Fitting a nanobody to ribosomal protein uS19

The nanobody studied here covers a largely nonpolar surface of the small ribosomal subunit protein uS19. Loops and short stretches of helix present prolines, glycines and aliphatic side chains, bordered by polar groups. All structures, and every gain, loss or tie described below, are computational estimates rather than measurements.

The target sequence is: MSRSVWKGPFVDAYVLKKAAAVRESGRNEVIKIWSRRSTILPQFVGLTFGVYNGQKHIPVNVTEDMIGQKFGEYSPTRTYYGHAADKKAKRK

The starting nanobody is: QVQLVETGGGLVQAGGSLRLSCATSGFSISGSIGGWYRQAPGKERELVASIAWLGYTYYADSVKGRFTISRDNAKNTISLEMNSLKPDDTAVYYCNIIIFRGGPTRNWGQGTQVTVSS

Modelled complex:
Amino acid sequence: MSRSVWKGPFVDAYVLKKAAAVRESGRNEVIKIWSRRSTILPQFVGLTFGVYNGQKHIPVNVTEDMIGQKFGEYSPTRTYYGHAADKKAKRK
Amino acid sequence: QVQLVETGGGLVQAGGSLRLSCATSGFSISGSIGGWYRQAPGKERELVASIAWLGYTYYADSVKGRFTISRDNAKNTISLEMNSLKPDDTAVYYCNIIIFRGGPTRNWGQGTQVTVSS
Repeated sequence: MSRSVWKGPFVDAYVLKKAAAVRESGRNEVIKIWSRRSTILPQFVGLTFGVYNGQKHIPVNVTEDMIGQKFGEYSPTRTYYGHAADKKAKRK
Repeated sequence: QVQLVETGGGLVQAGGSLRLSCATSGFSISGSIGGWYRQAPGKERELVASIAWLGYTYYADSVKGRFTISRDNAKNTISLEMNSLKPDDTAVYYCNIIIFRGGPTRNWGQGTQVTVSS
């Protein structure tokens, strides 16, 4: 069986449900999620997610260039200062 | 190698219809995210429509109700049906496929011109 028939990368069902509800409501509200490993889908563009980083929900405005990445990439965990935590962190 | 070939662009009168097709090879579009972007002169490229591997779709507000994106996994194609075209839809349209091989990789077509005359 070919790898080409595999389902796509992971997305938590509750993230899909919350995003659909906010989209249908038309309200501009922050969608709190804990699912850092979920893939950012095209239907999330223009929505704002509060992505948990272990301490608080970091607001993440989804743009089209984020499609295909994971939510956790945009909600950095608290970094202990003083050494090798500086990998590919994005500066403000 | 991954290849994307766009067809179906052209000149059409306002109110008309066009169907864009993106033929892909070198990979299966199963499990990928497909989309159509457009760029008008002097403007930034914008997402027009997208379709995920589970059939979830997204449409920009400016095209909602007029454009329909679809995928055919057996033919390895992603298509955009454009109805009720307006002069503001004039742009170069690009097919985009995000393939997940260890991580997301974006692949772009060469673009096809759509011109809508008034």

Residues are numbered sequentially along each chain, without an antibody numbering scheme. Changes are always in the nanobody, whose binding loops are CDR1, CDR2 and CDR3. At the outset, its Ile33, Ser50 and Tyr58 meet the target's Pro42, while Trp53 and Phe100 lie against the target's Pro9. Its Leu47 and Arg106 form hydrogen bonds around the target's Glu64. Each mutant is made from, and compared with, the running best, initially this starting design.

The first mutant, F100I, changes the CDR3 phenylalanine that rests on the target's Pro9, Thr39 and Gly68. This variant is predicted to lose affinity for the target. It has no reliable modelled pose, but a flat ring plausibly covers proline and glycine better than a branched chain does.

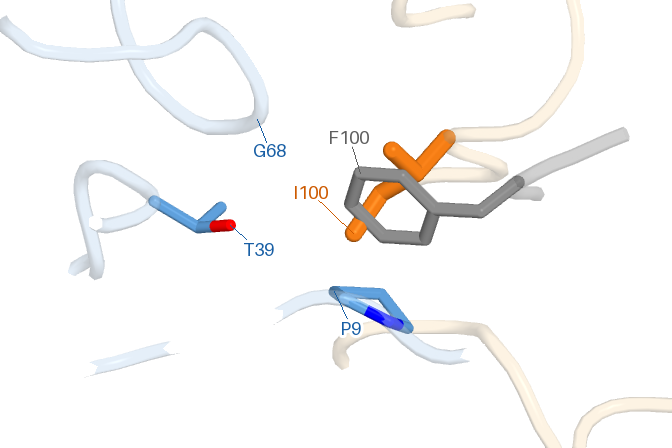
F100I near the target's Pro9, Thr39 and Gly68, with the old side chain gray, the new one orange and target residues blue. In every panel, a dashed line is a polar contact in that particular model; the discussion ignores those that don't recur across predictions.

I33T changes the CDR1 isoleucine that lies against the target's Pro42 and Ile67. With I33T, the binder is predicted to grip the target far worse, and its placement becomes uncertain. Threonine keeps the branching but is shorter and carries a hydroxyl, probably a poor match for two nonpolar partners.

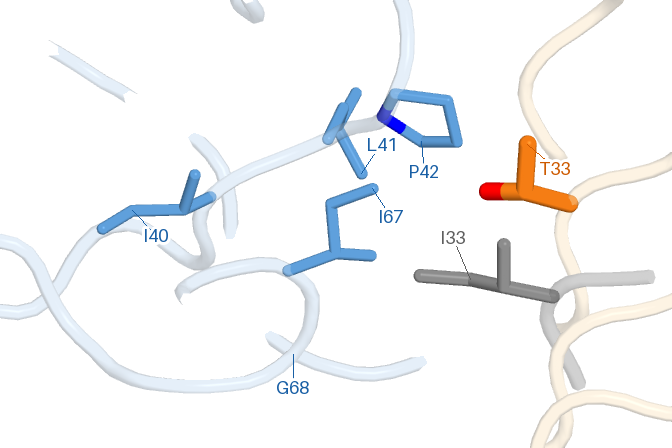
I33T with the target's Pro42, Ile67 and their neighbours.

S50N enlarges a CDR2 serine that sits against the target's Pro42. The result is a weaker predicted binder than the running best. No dependable pose emerges, though there may be too little room for an amide beside the proline.

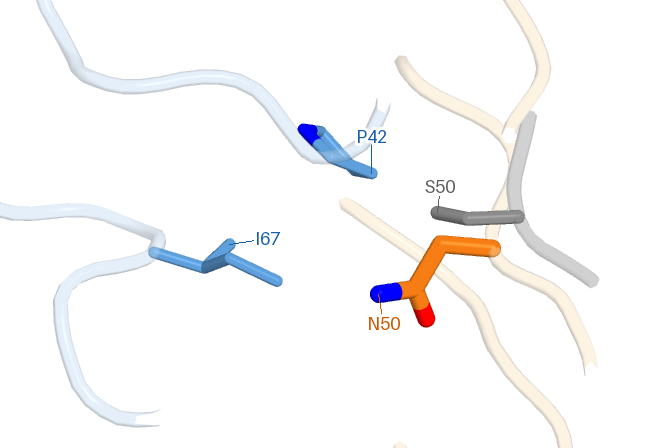
S50N with the target's Pro42 and Ile67.

The next mutant pairs W53F with R106H. Trp53 in CDR2 covers the target's Gly8, Pro9, Val11 and Leu41, and Arg106 in CDR3 hydrogen-bonds to the backbone of its Glu64 and Ile67. The variant is expected to lose affinity. Phe53 gives up Gly8, while His106 loses the hydrogen bonds and only grazes Ile67. Both replacements have less reach, and either could be responsible.

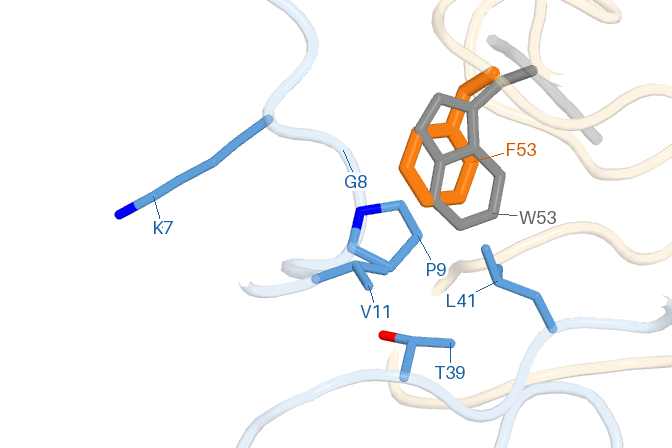
W53F with target residues including Gly8, Pro9, Val11 and Leu41.

I33M puts a longer, unbranched chain in place of the isoleucine touching the target's Pro42 and Ile67. With I33M, the modelled grip is much worse, and no trustworthy pose is found. Since methionine is also nonpolar, shape seems to matter here as well as hydrophobicity.

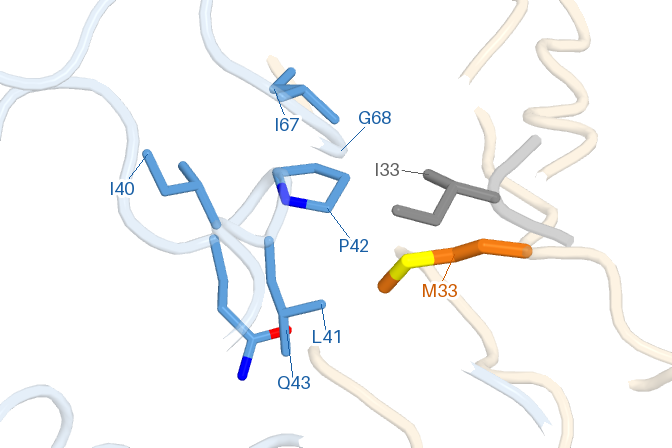
I33M with the target's Pro42, Ile67 and surrounding residues.

S28V and F100N come together. Ser28 in CDR1 has no steady partner, whereas Phe100 covers the target's Pro9, Thr39 and Gly68. This binder is predicted to be far weaker than the running best and cannot be placed reliably. Trading a contacting ring for a small amide is the likelier cause, although S28V may contribute.

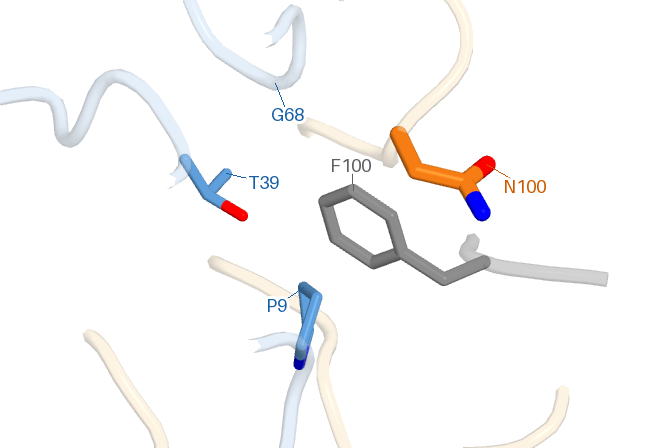
F100N, laid onto the earlier design's pose, with the target's Pro9, Thr39 and Gly68.

Another mutant combines S30E and Y56W. Ser30 in CDR1 brushes the target's Trp6, and Tyr56 in CDR2 rests on its Leu16 and Gln43. The variant is expected to keep roughly the affinity of the running best. Glu30 skims the target's Val5, Trp56 adds Leu41 to the old contacts, and the binder's Phe100 now reaches Trp6. The added contact brings no clear benefit, and neither change is kept.

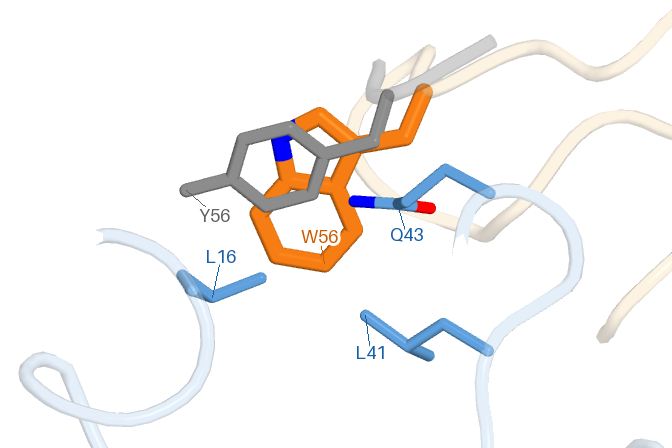
Y56W with the target's Leu16, Leu41 and Gln43.

I33M is now joined by W53F, altering both the isoleucine on the target's Pro42 and Ile67 and the tryptophan spanning its Gly8, Pro9, Val11 and Leu41. With this pair, the binder is predicted to grip far worse, and its pose is unresolved. I33M alone does similar damage, so little can be inferred about Phe53.

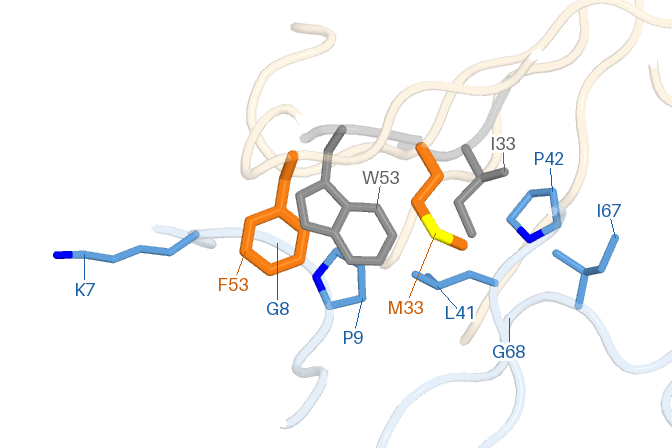
W53F and I33M with target residues including Pro9, Leu41, Pro42 and Ile67.

F100W with R106H changes the ring over the target's Pro9, Thr39 and Gly68 and the arginine bonded to the backbone of its Glu64 and Ile67. The computed result is a weaker binder than the running best. Trp100 keeps the old contacts and adds Trp6, while His106 bonds only to Ile67. The binder's Pro104 gains the target's Gln69, but Ile33 loses Ile67 and Tyr56 loses Gln43. Gains in one place may be unsettling the fit elsewhere, though the two changes cannot be separated.

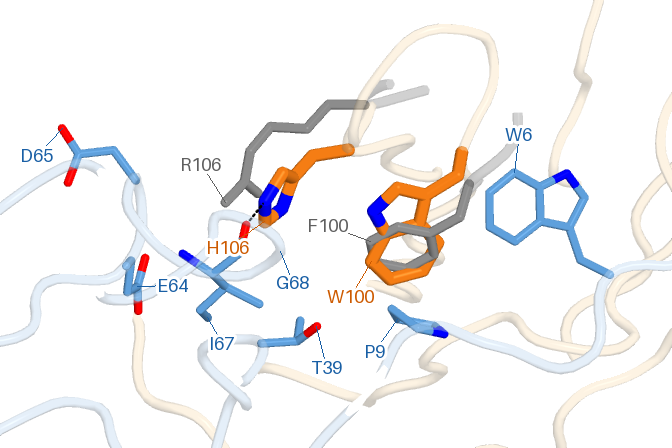
F100W and R106H with target residues including Trp6, Pro9, Glu64 and Ile67.

S28R and S50G alter one serine with no regular target contact and another that presses on the target's Pro42. This variant is predicted to gain affinity, and it becomes the running best. Arg28 finds no steady partner either, and Gly50 only brushes Pro42. Removing the side chain may let the proline settle more comfortably, consistent with the loss on enlarging it to asparagine, but an indirect effect of Arg28 remains possible.

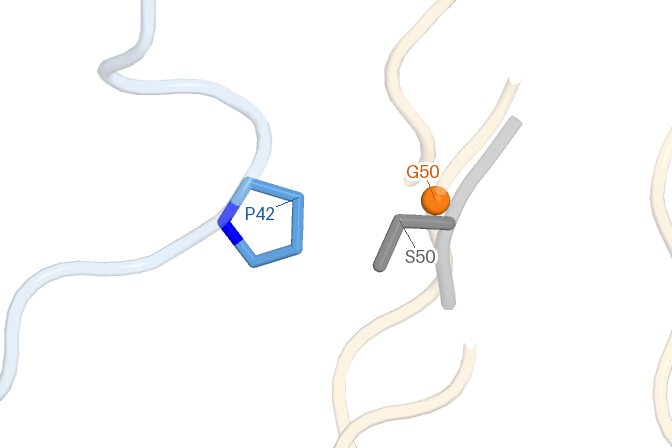
S50G beside the target's Pro42.

On this new background come G50D and R106K. Gly50 lightly touches the target's Pro42, and Arg106 now hydrogen-bonds to the backbone of its Glu64, Asp65 and Ile67. With these changes, the predicted grip is far worse, and no credible pose remains. Aspartate may force bulk and charge against the proline, while lysine lacks the broad guanidinium group that can bridge backbone carbonyls. Either could account for the loss.

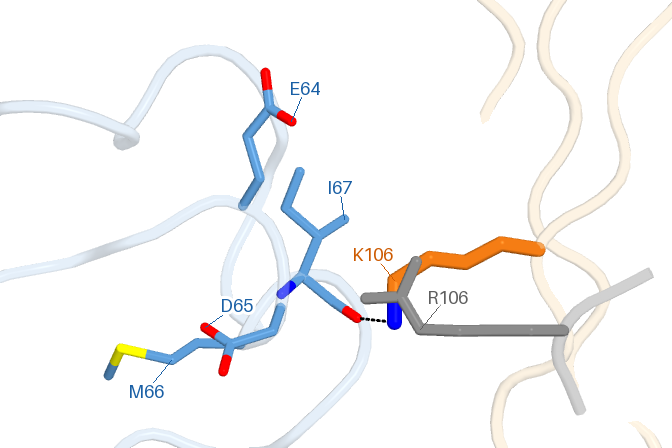
R106K with the target's Glu64, Asp65, Met66 and Ile67.

Y56Q replaces the CDR2 ring on the target's Leu16 and Gln43 with a flexible amide. This binder is predicted to be stronger than the running best and takes its place. Gln56 makes only light contact with Leu16, Leu41 and Gln43, so the contacts do not explain the gain. Together with the earlier tryptophan mutant, it suggests that aromatic bulk offers little here.

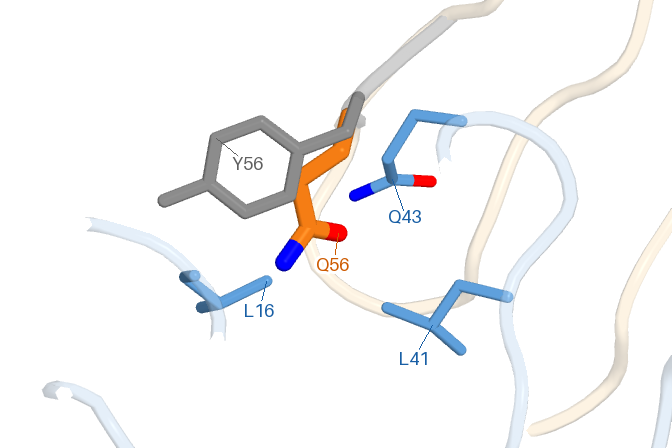
Y56Q with the target's Leu16, Leu41 and Gln43.

G50S with W53F restores serine where glycine brushes the target's Pro42, and shrinks the ring that now covers its Pro9, Phe10, Thr39 and Leu41. The variant is expected to lose affinity. Ser50 meets Pro42 and hydrogen-bonds to Gln43, and Phe53 keeps the tryptophan's partners and adds Val11. The binder's Arg45 gains a salt bridge to the target's Glu64, but Leu47 leaves Glu64 for Gln43, losing its backbone hydrogen bond, and Ile33 loses Ile67. The new interactions apparently do not repay this rearrangement, whichever change causes it.

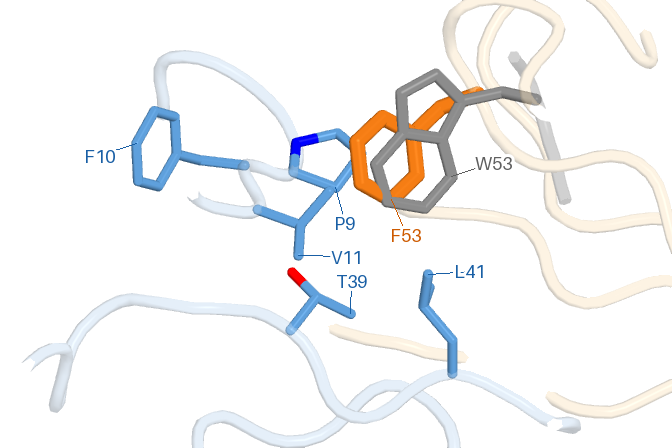
W53F with the target's Pro9, Phe10, Val11, Thr39 and Leu41.

I33Y introduces a large ring where isoleucine meets the target's Pro42 and Ile67. With I33Y, the binder is predicted to grip much worse and has no well-defined pose. Shorter, longer and aromatic replacements have all fared poorly, which suggests a space closely matched to isoleucine.

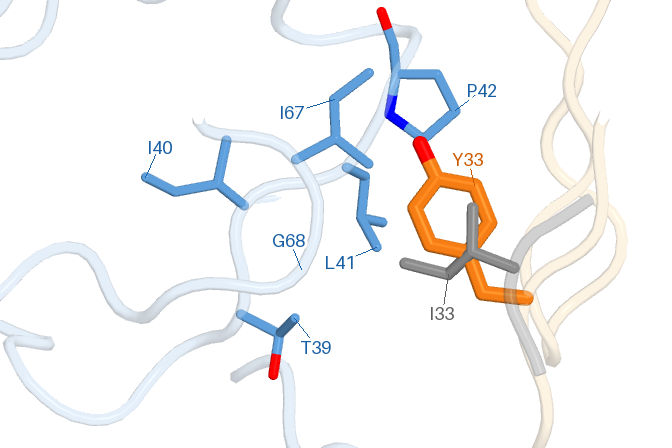
I33Y with target residues including Leu41, Pro42, Ile67 and Gly68.

I98N changes a CDR3 isoleucine lying against the target's Ile67 and Gly68. The mutant is a far weaker predicted binder than the running best, with an uncertain placement. Asparagine is similar in size, so the probable cost is losing hydrophobic contact and burying an amide against a nonpolar side chain.

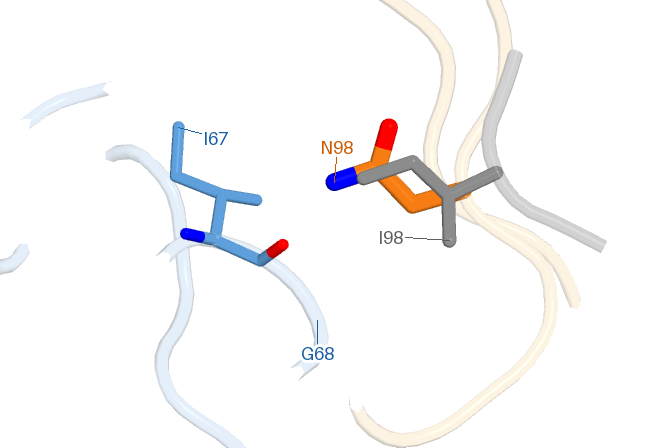
I98N, laid onto the earlier design's pose, with the target's Ile67 and Gly68.

L54F changes a CDR2 leucine that makes no consistent contact with the target. This variant is predicted to gain affinity and becomes the running best. Phe54 lies against the target's Val11, Leu16 and Leu41, although the binder's Ala52 loses contact with Leu41. The ring probably helps by covering a hydrophobic patch that leucine does not engage.

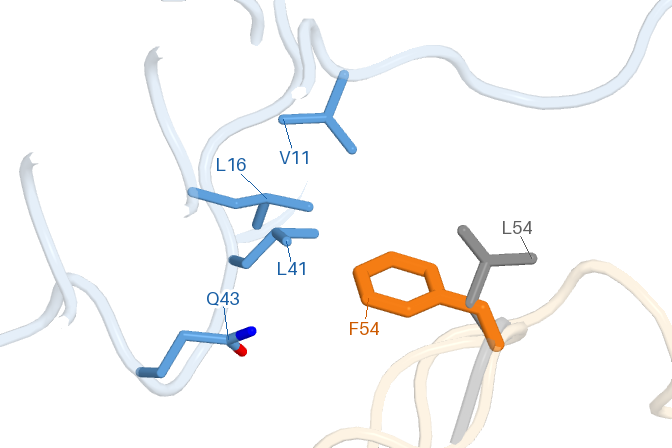
L54F with the target's Val11, Leu16, Leu41 and Gln43.

G31Y adds a ring to a CDR1 glycine that just touches the target's Pro9. With G31Y, the modelled grip is far worse. Tyr31 lies against Pro42 instead, while the binder's Leu47 loses its hydrogen bond to Glu64 and Arg106 loses its bond to Asp65. These distant losses suggest that the ring displaces the binder.

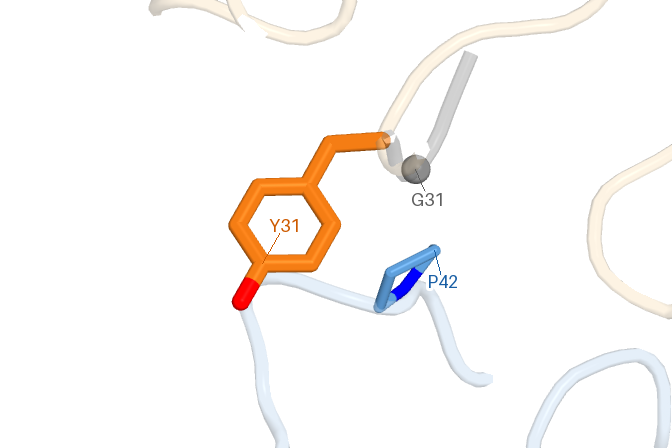
G31Y, with the old binder laid onto the new pose, beside the target's Pro42.

T57S removes a methyl group from a CDR2 threonine in marginal contact with the target's Gln43. This binder is predicted to be comparable to the running best, and the change is not kept. Ser57 makes the same faint contact, so the methyl seems to contribute little.

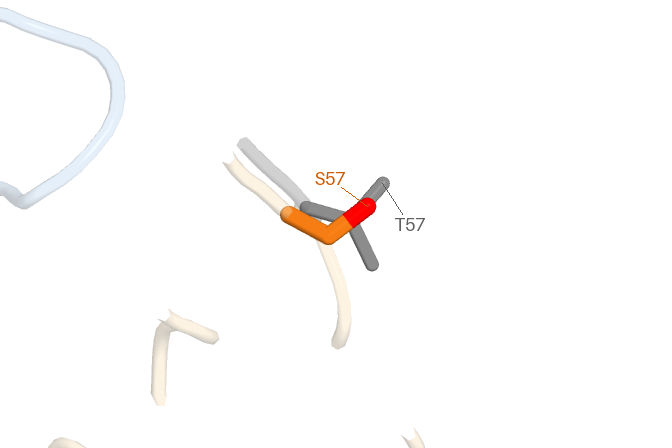
T57S, with no target residue close enough to be drawn.

The best design overall carries S28R, S50G, L54F and Y56Q. It is predicted to bind far better than the starting nanobody, and its interface is modelled with confidence. In this complex its Gln56 hydrogen-bonds to the target's Gln43.

The final sequence is: QVQLVETGGGLVQAGGSLRLSCATSGFRISGSIGGWYRQAPGKERELVAGIAWFGQTYYADSVKGRFTISRDNAKNTISLEMNSLKPDDTAVYYCNIIIFRGGPTRNWGQGTQVTVSS

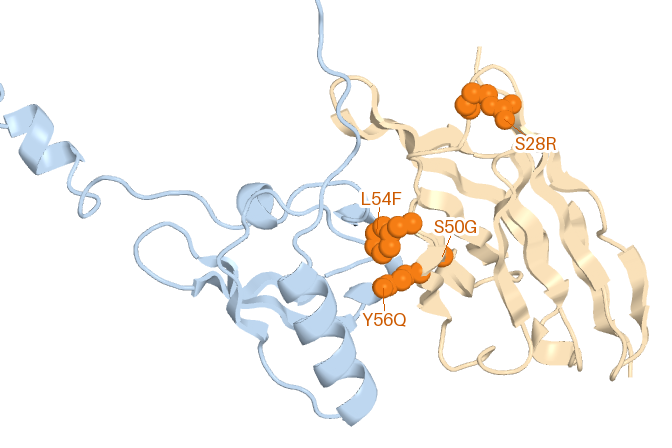
The whole final complex, with the target pale blue, the binder pale orange and the side chains that differ from the start shown as orange spheres.

For this target, the predictions favor closely fitted hydrophobic side chains. The binder's Ile33 and Ile98 suit the region around the target's Pro42, Ile67 and Gly68, and Phe100 suits Pro9, Thr39 and Gly68. A phenylalanine at binder position 54 extends coverage over Val11, Leu16 and Leu41. The best design also retains Trp53 over Pro9 and Leu41, and Arg106 against the backbone of Glu64, Asp65 and Ile67, although neither is changed in isolation. Its Tyr58 rests on Pro42 and Gln43, and Leu47 keeps its backbone hydrogen bond to Glu64.

Elsewhere the predictions favor less bulk: glycine at binder position 31, probably glycine at 50, and glutamine at 56. They argue against polar replacements at 33 and 98, probably also at 100, against crowding the target's Pro42, and against added contacts that come at the expense of those already made with its Glu64 and Ile67.